# Side-chain swaps in a minibinder against a Pyrobaculum protein

The target was the gamma-glutamylcyclotransferase AIG2-like domain-containing protein from Pyrobaculum.

Target sequence: MPYLFVYGTLKSGCGNHRYLKNAQFLGEAEVEGYTLIGVIIPYAVEAPGCKVKGELYRVSQEELEAIDQLEIPAGYARVEVEARTPWGAYKAWMYAYPERRGRCARESYNCE

Starting minibinder sequence: SKEKRERKKKEYRAIAKKYHPDNPQFQRIVDLILAGEDFDEEILIFVRKYSNNPKAIAEFEAVAAQ

A model of the two together, with the target as the first chain:
Amino acid sequence: MPYLFVYGTLKSGCGNHRYLKNAQFLGEAEVEGYTLIGVIIPYAVEAPGCKVKGELYRVSQEELEAIDQLEIPAGYARVEVEARTPWGAYKAWMYAYPERRGRCARESYNCE
Amino acid sequence: SKEKRERKKKEYRAIAKKYHPDNPQFQRIVDLILAGEDFDEEILIFVRKYSNNPKAIAEFEAVAAQ
């Protein structure tokens, strides 16, 4: 069962969270080496020394494939990251944009 | 360039109105994205997810590639 780290519209309380309605929520997490760009639709990009805050889920392969259909056509790539929680680190998937930044932008996204 | 940036904003707004004239929320979200600094990629992510018109998406992509 794969793990998925989400930081944007898939988060609890946000517009696409329905894709995770049957997934197991594992808690809040952070991913190092990335930062968030975008005002309305966030996307994570590689950025040394930065971090992204989000949520960690355990998902089925079917759920992951459904989310691929949302994210891949939009231009995201699915990448493997280390999601850090207060009780340990998990190897997880994350949807990121294929670019690199030298400076930190945002660490977290609030859909409100 | 600053001139190129402003021309792109004008073109993006025109495409949004051309293909989604009766969807003021779509047009408003485009305007909100264009207020940011790095709007090209964000525009494409948005329209690929929320426009159901392949011709519109292609026009947005052409502007982003300029």

All structures and all effects of sequence changes were computed predictions, not measurements.

## Trial 1: A62R

The first swap put arginine in place of A62, a residue in the binder's fourth helix that had no lasting contact with the target. The way I saw it, A62R was a gain for predicted binding.

R62 made no stable contact either, so the contacts did not explain the improvement. The variant became the baseline, the best design so far and the one on which the next swap was made.

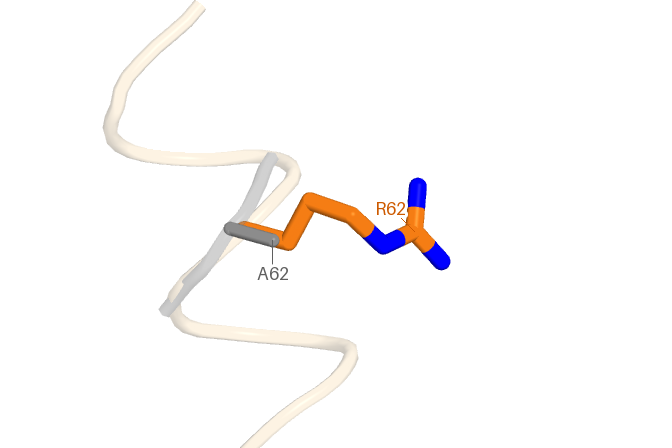
Binder swap A62R, with the old side chain in gray and the new one in orange; target residues, blue in other close-ups, are too distant to be drawn. Dashes in these pictures mark polar contacts in a single prediction; the text counts only contacts that most of the models share.

## Trial 2: K49M

K49, in the binder's third helix, was changed to methionine. The lysine had rested against target L70 and A74 and formed a salt bridge with target E71. My read on K49M was a probable gain in modelled affinity.

M49 gave up the salt bridge, kept the contacts with L70 and A74, and also reached target Y76. Methionine is flexible like lysine but uncharged, so it probably suited this largely nonpolar patch better. K49M joined A62R in the baseline.

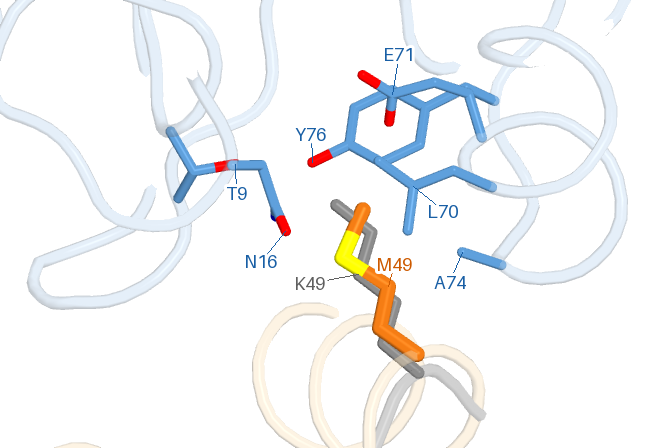
Binder swap K49M, with target residues including L70, E71, A74 and Y76.

## Trial 3: L44F

Phenylalanine replaced binder L44, a third-helix residue that only grazed target A74. Under L44F, predicted binding to the target was far worse.

F44 merely brushed target A74, G75 and Y97, while binder R48 lost its hydrogen bond to the backbone of A74. The bulkier ring may have disturbed its neighbor one helical turn away without adding useful packing of its own. The baseline kept L44.

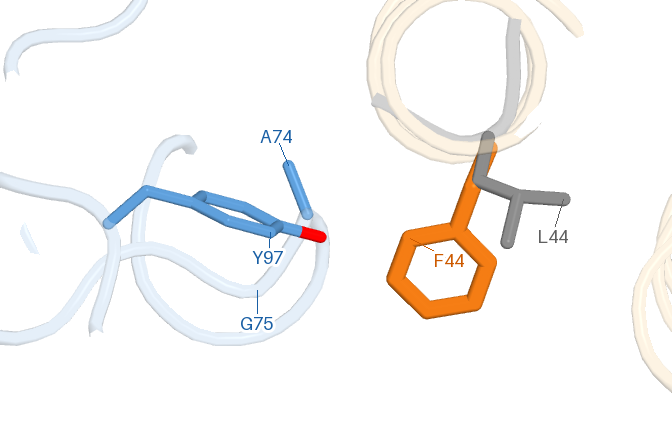
Binder swap L44F beside target A74, G75 and Y97.

## Trial 4: K2S

Serine replaced K2, which sat in the binder's first helix without any consistent target contact. The check on K2S showed predicted affinity to be essentially flat.

S2 did not engage the target either, which fitted a position with little part in the interface. The swap was not carried forward.

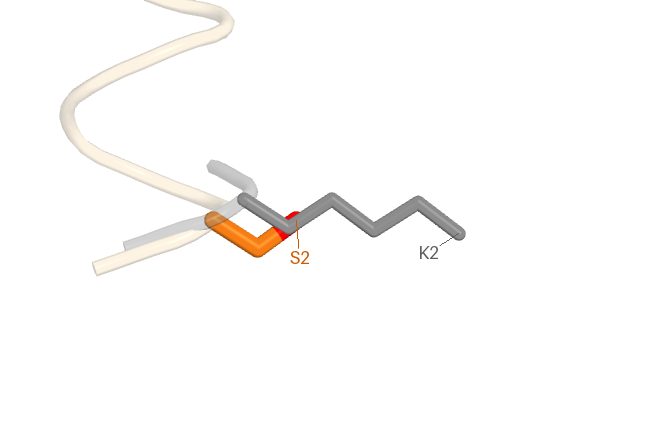
Binder swap K2S, with no target residue near enough to be drawn.

## Trial 5: M49G

Binder M49, which lay against target L70, A74 and Y76, was changed to glycine. As I saw it, M49G was a large loss for predicted binding.

The binder could no longer be placed reliably on the target. Glycine has no side chain to cover the nonpolar patch, and it also tends to destabilize helices, so either effect could have contributed. M49 stayed.

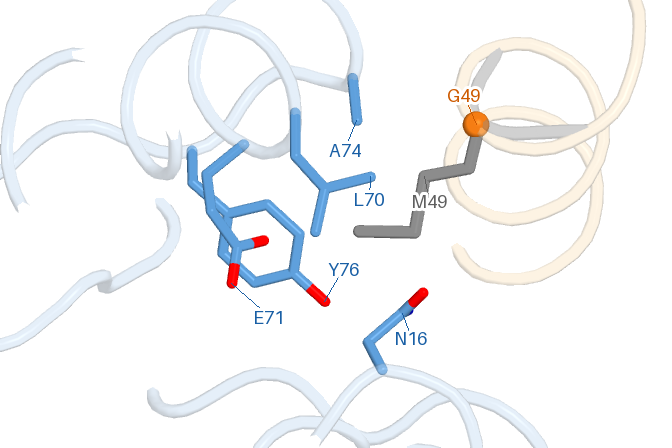
Binder swap M49G, laid onto the earlier design's pose near target L70, E71, A74 and Y76.

## Trial 6: E42G

Glycine replaced E42 in the binder's third helix. The glutamate had nestled against the target loop at G38, V39 and I41 and hydrogen-bonded to the backbone of V39, I40 and I41. I read E42G as a steep loss in expected affinity.

No dependable binding arrangement emerged. A carboxylate can accept hydrogen bonds from successive backbone NH groups in a loop, and removing it probably took away an anchor. The baseline was unchanged.

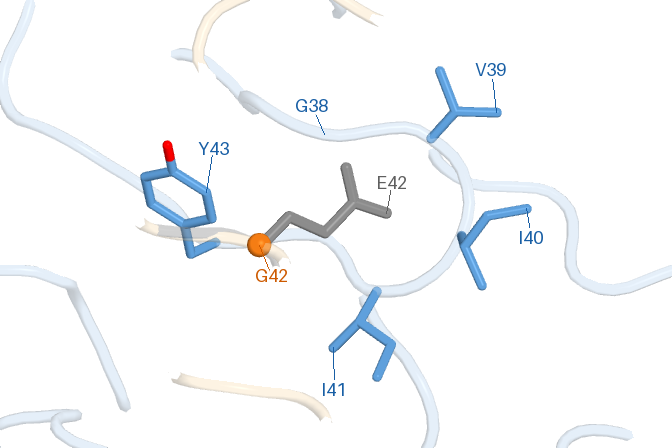
Binder swap E42G, with target G38, V39, I40, I41 and Y43.

## Trial 7: E42Y

Binder E42, with its hydrogen bonds to the target backbone from V39 to I41, was next changed to tyrosine. Under E42Y, modelled binding was much worse.

The variant's position on the target was uncertain. Tyrosine can form hydrogen bonds, but a neutral hydroxyl on a large ring presumably could not reproduce the charge and geometry of the carboxylate. The swap was dropped.

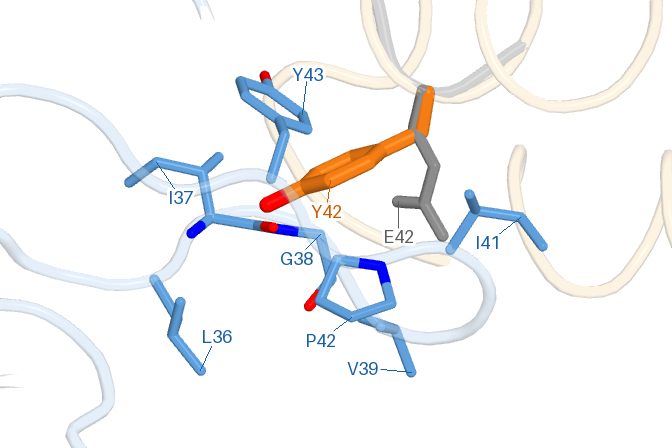
Binder swap E42Y, overlaid on the earlier design's pose beside target G38, V39, I41 and Y43.

## Trial 8: E42L

Leucine was tried in place of binder E42, which both touched and hydrogen-bonded to the target loop around V39. The check on E42L flagged predicted affinity as sharply down.

The prediction gave no trustworthy placement for the binder. Leucine is close to glutamate in size but its side chain cannot form hydrogen bonds, which suggested that filling the space was not enough. E42 was retained.

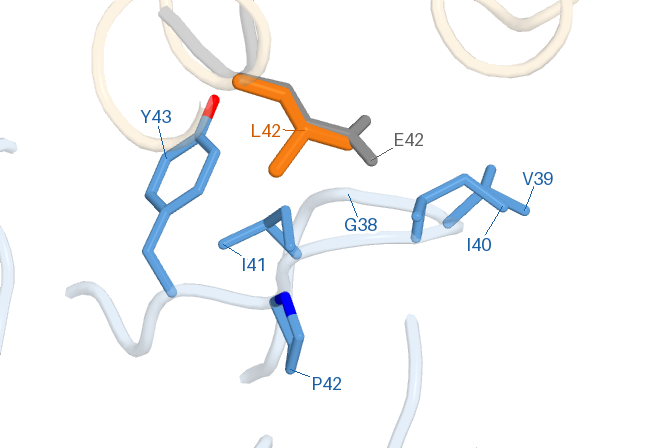
Binder swap E42L, laid onto the earlier design's pose alongside target G38 through Y43.

## Trial 9: A35P and E41V

Proline replaced A35, in a binder loop with no regular target contact, and valine replaced E41 in the third helix. E41 had leaned on target Y43 and Y97 and hydrogen-bonded to Y97. The way I saw it, the pair was a gain for predicted binding.

P35 formed no lasting contact, while V41 lay against both tyrosines without the hydrogen bond. Valine may have suited the aromatic rings better, and it removed a negative charge that had been close to target E99 in the starting design. Proline may have stiffened the loop, but this trial could not divide the credit. Both swaps entered the baseline.

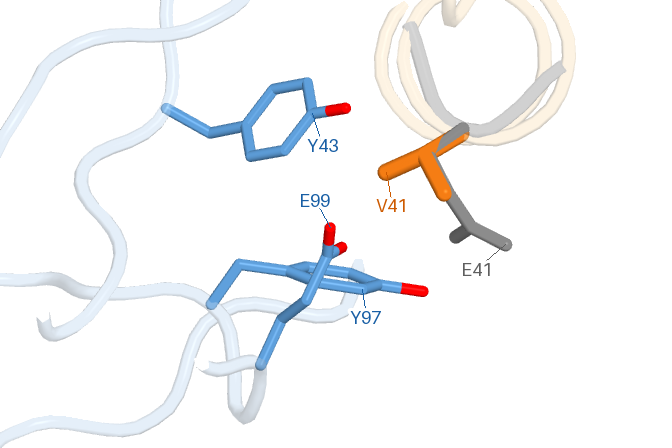
Binder swap E41V, with target Y43, Y97 and E99.

## Trial 10: I45K

Lysine replaced I45, in the binder's third helix, which sat among target I41, Y43, Y76 and Y97. My read on I45K was a heavy loss in computed affinity.

The binder had no well-defined position on the target. The likely cause was the cost of burying a charge among hydrophobic and aromatic side chains, along with the loss of isoleucine's packing. The baseline kept I45.

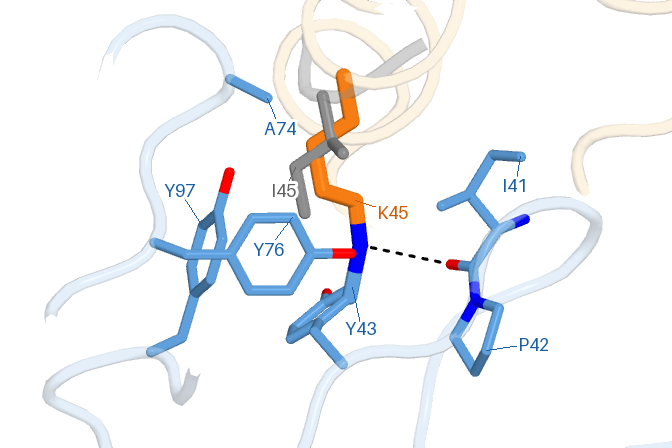
Binder swap I45K among target residues including I41, Y43, Y76 and Y97.

## Trial 11: E42F and R48L

Binder E42, the partner of the target backbone from V39 to I41, became phenylalanine, and R48 in the same helix became leucine. R48 had lain against target P73 and A74 and hydrogen-bonded to the A74 backbone. Under these swaps, predicted binding was far worse.

The complex was too uncertain for new contacts to be read. Both swaps removed side chains that bonded to target backbone, but earlier changes to E42 alone had been very costly, so little could be concluded about R48L. Neither was kept.

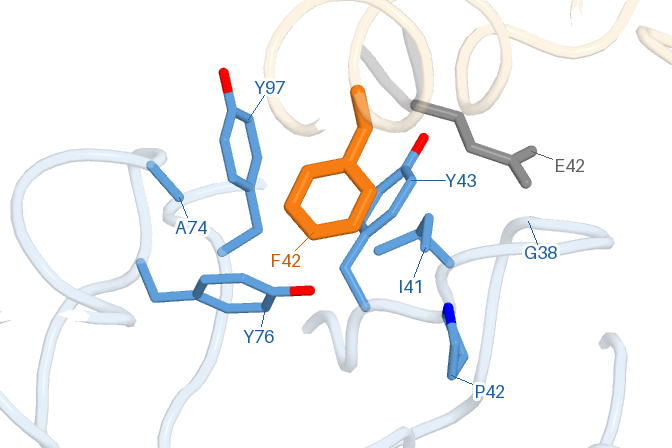
Binder swap E42F, overlaid on the earlier design's pose with target residues including G38, I41, P42 and Y43.

## Trial 12: V41K

Binder V41, in contact with target Y43 and Y97, was changed to lysine. On checking V41K, I found expected affinity far down.

K41 still touched both tyrosines and formed a salt bridge with target E99. Elsewhere, binder I29 gained a contact with target I40, while binder E42 lost its packing against target V39. A long, charged side chain may have fitted the aromatic surface poorly and unsettled the neighboring glutamate, outweighing the new ion pair. V41 stayed.

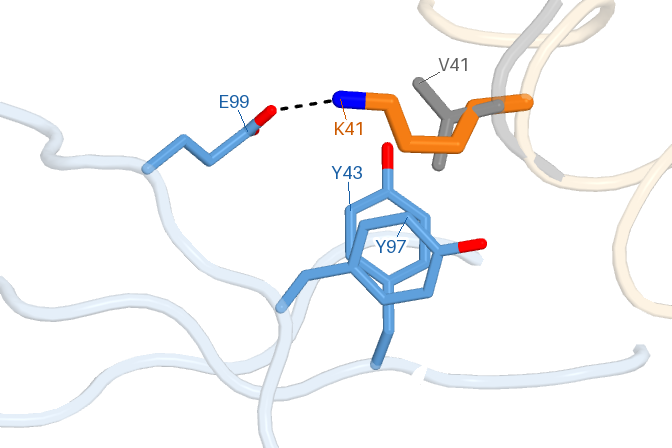
Binder swap V41K beside target Y43, Y97 and E99.

## Trial 13: F46Y and R48M

In the binder's third helix, F46 became tyrosine and R48 became methionine. F46 had touched target I41, and R48 had combined contacts at target P73 and A74 with its hydrogen bond to the A74 backbone. To my eye, the pair was a large loss for modelled binding.

Y46 and M48 kept the same packing partners, but the hydrogen bond was gone, as it had been with L44F. That made the bond a plausible cause, although the added hydroxyl near target I41 could also have been costly. Both swaps were discarded.

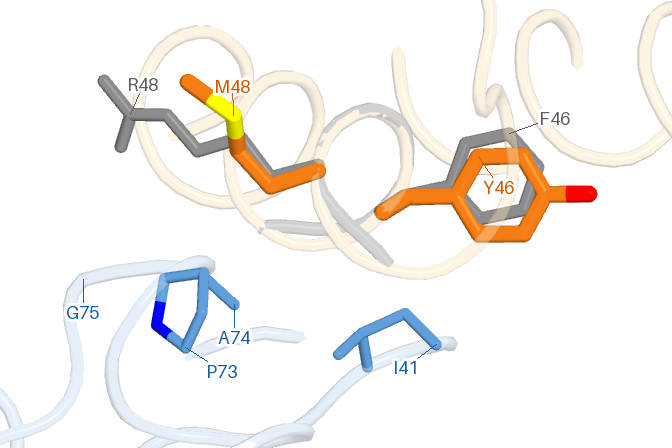
Binder swaps F46Y and R48M, with target I41, P73, A74 and G75.

## Trial 14: M49K

Binder M49, which covered target L70, A74 and Y76, was returned to lysine. My read on M49K was a probable loss in predicted affinity.

K49 regained the salt bridge with target E71 and still touched L70 and A74, but no longer packed against Y76. This mirrored trial 2 and again suggested that nonpolar coverage was worth more here than the ion pair. The baseline kept methionine.

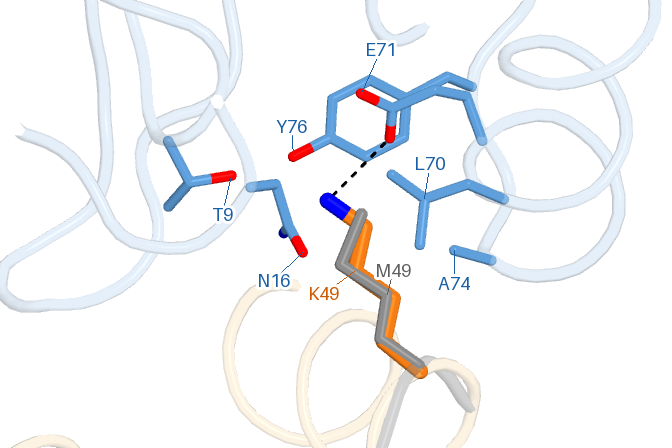
Binder swap M49K near target L70, E71, A74 and Y76.

## Trial 15: E42W

Tryptophan replaced binder E42, which held the target loop through the backbone of V39, I40 and I41. Under E42W, computed binding was much worse.

No reliable bound arrangement was found. Small, aliphatic and aromatic replacements had all fared alike, so the missing carboxylate was a likelier explanation than bulk alone. E42 remained.

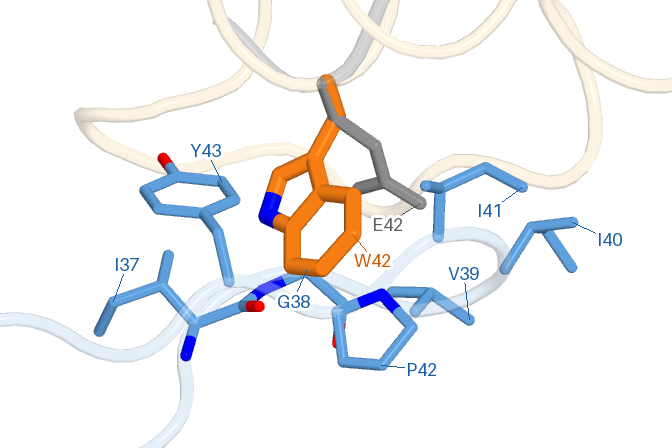
Binder swap E42W, laid onto the earlier design's pose alongside target I37 through Y43.

## Trial 16: V41E and M49K

Binder V41 and M49 were returned to their starting identities. V41 had rested on target Y43 and Y97, and M49 on target L70, A74 and Y76. The check on this pair flagged predicted affinity as steeply down.

The binder could not be positioned with any certainty. M49K alone had cost less, which suggested that valine at position 41 mattered in its own right, at least alongside K49. Putting charges on both nonpolar patches may have compounded the cost. Neither swap was adopted.

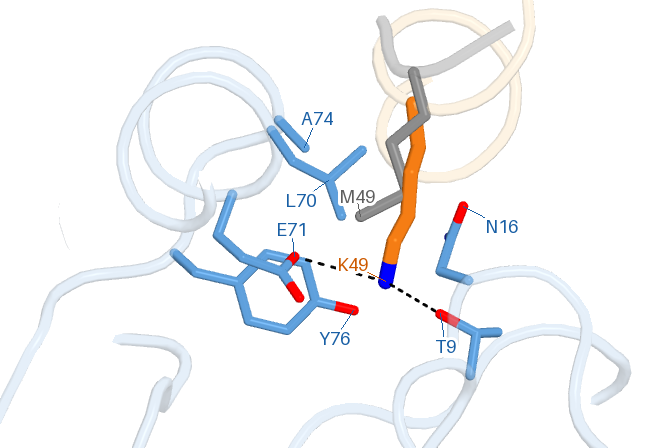
Binder swap M49K, with target T9, N16, L70, E71, A74 and Y76.

## The final design: A35P, E41V, K49M and A62R

The best design was the baseline reached in trial 9. Its predicted binding was far better than that of the starting design, and its interface was modelled with confidence.

Final sequence: SKEKRERKKKEYRAIAKKYHPDNPQFQRIVDLILPGEDFDVEILIFVRMYSNNPKAIAEFERVAAQ

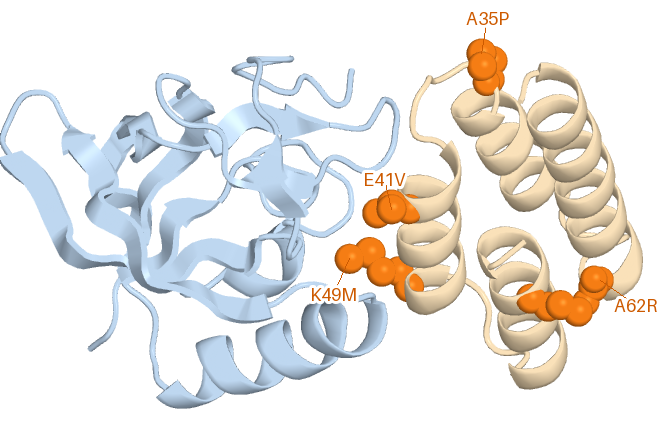
The whole final complex, with the target in pale blue, the binder in pale orange and the side chains changed from the start as orange spheres.

## What this target wants from a binder

The predictions favored an interface carried by the binder's third helix, with glutamate at position 42 bonding to the target backbone from V39 to I41. They also appeared to favor arginine at 48, bonding to the backbone of target A74, although R48 was never changed alone.

Around these polar contacts, the predictions favored nonpolar binder side chains: valine at 41 against target Y43 and Y97, isoleucine at 45 among target I41, Y43, Y76 and Y97, and methionine at 49 against target L70, A74 and Y76.

Other contacts in the final model were not tested individually. Binder L32 and I33 met target I40, binder F46 met target I41, and binder Y50 hydrogen-bonded to target N16. Binder D38 touched target I37 and formed a salt bridge with target R101. Outside these contacts, binder R62 helped for no visible reason, and the contribution of P35 was unresolved.

The changes to avoid, according to the predictions, were replacing binder E42, enlarging L44 to phenylalanine, stripping M49 to glycine, combining F46Y with R48M, and placing lysine at 41, 45 or 49. Even where lysine could form a salt bridge with target E99 or E71, the predictions preferred nonpolar packing.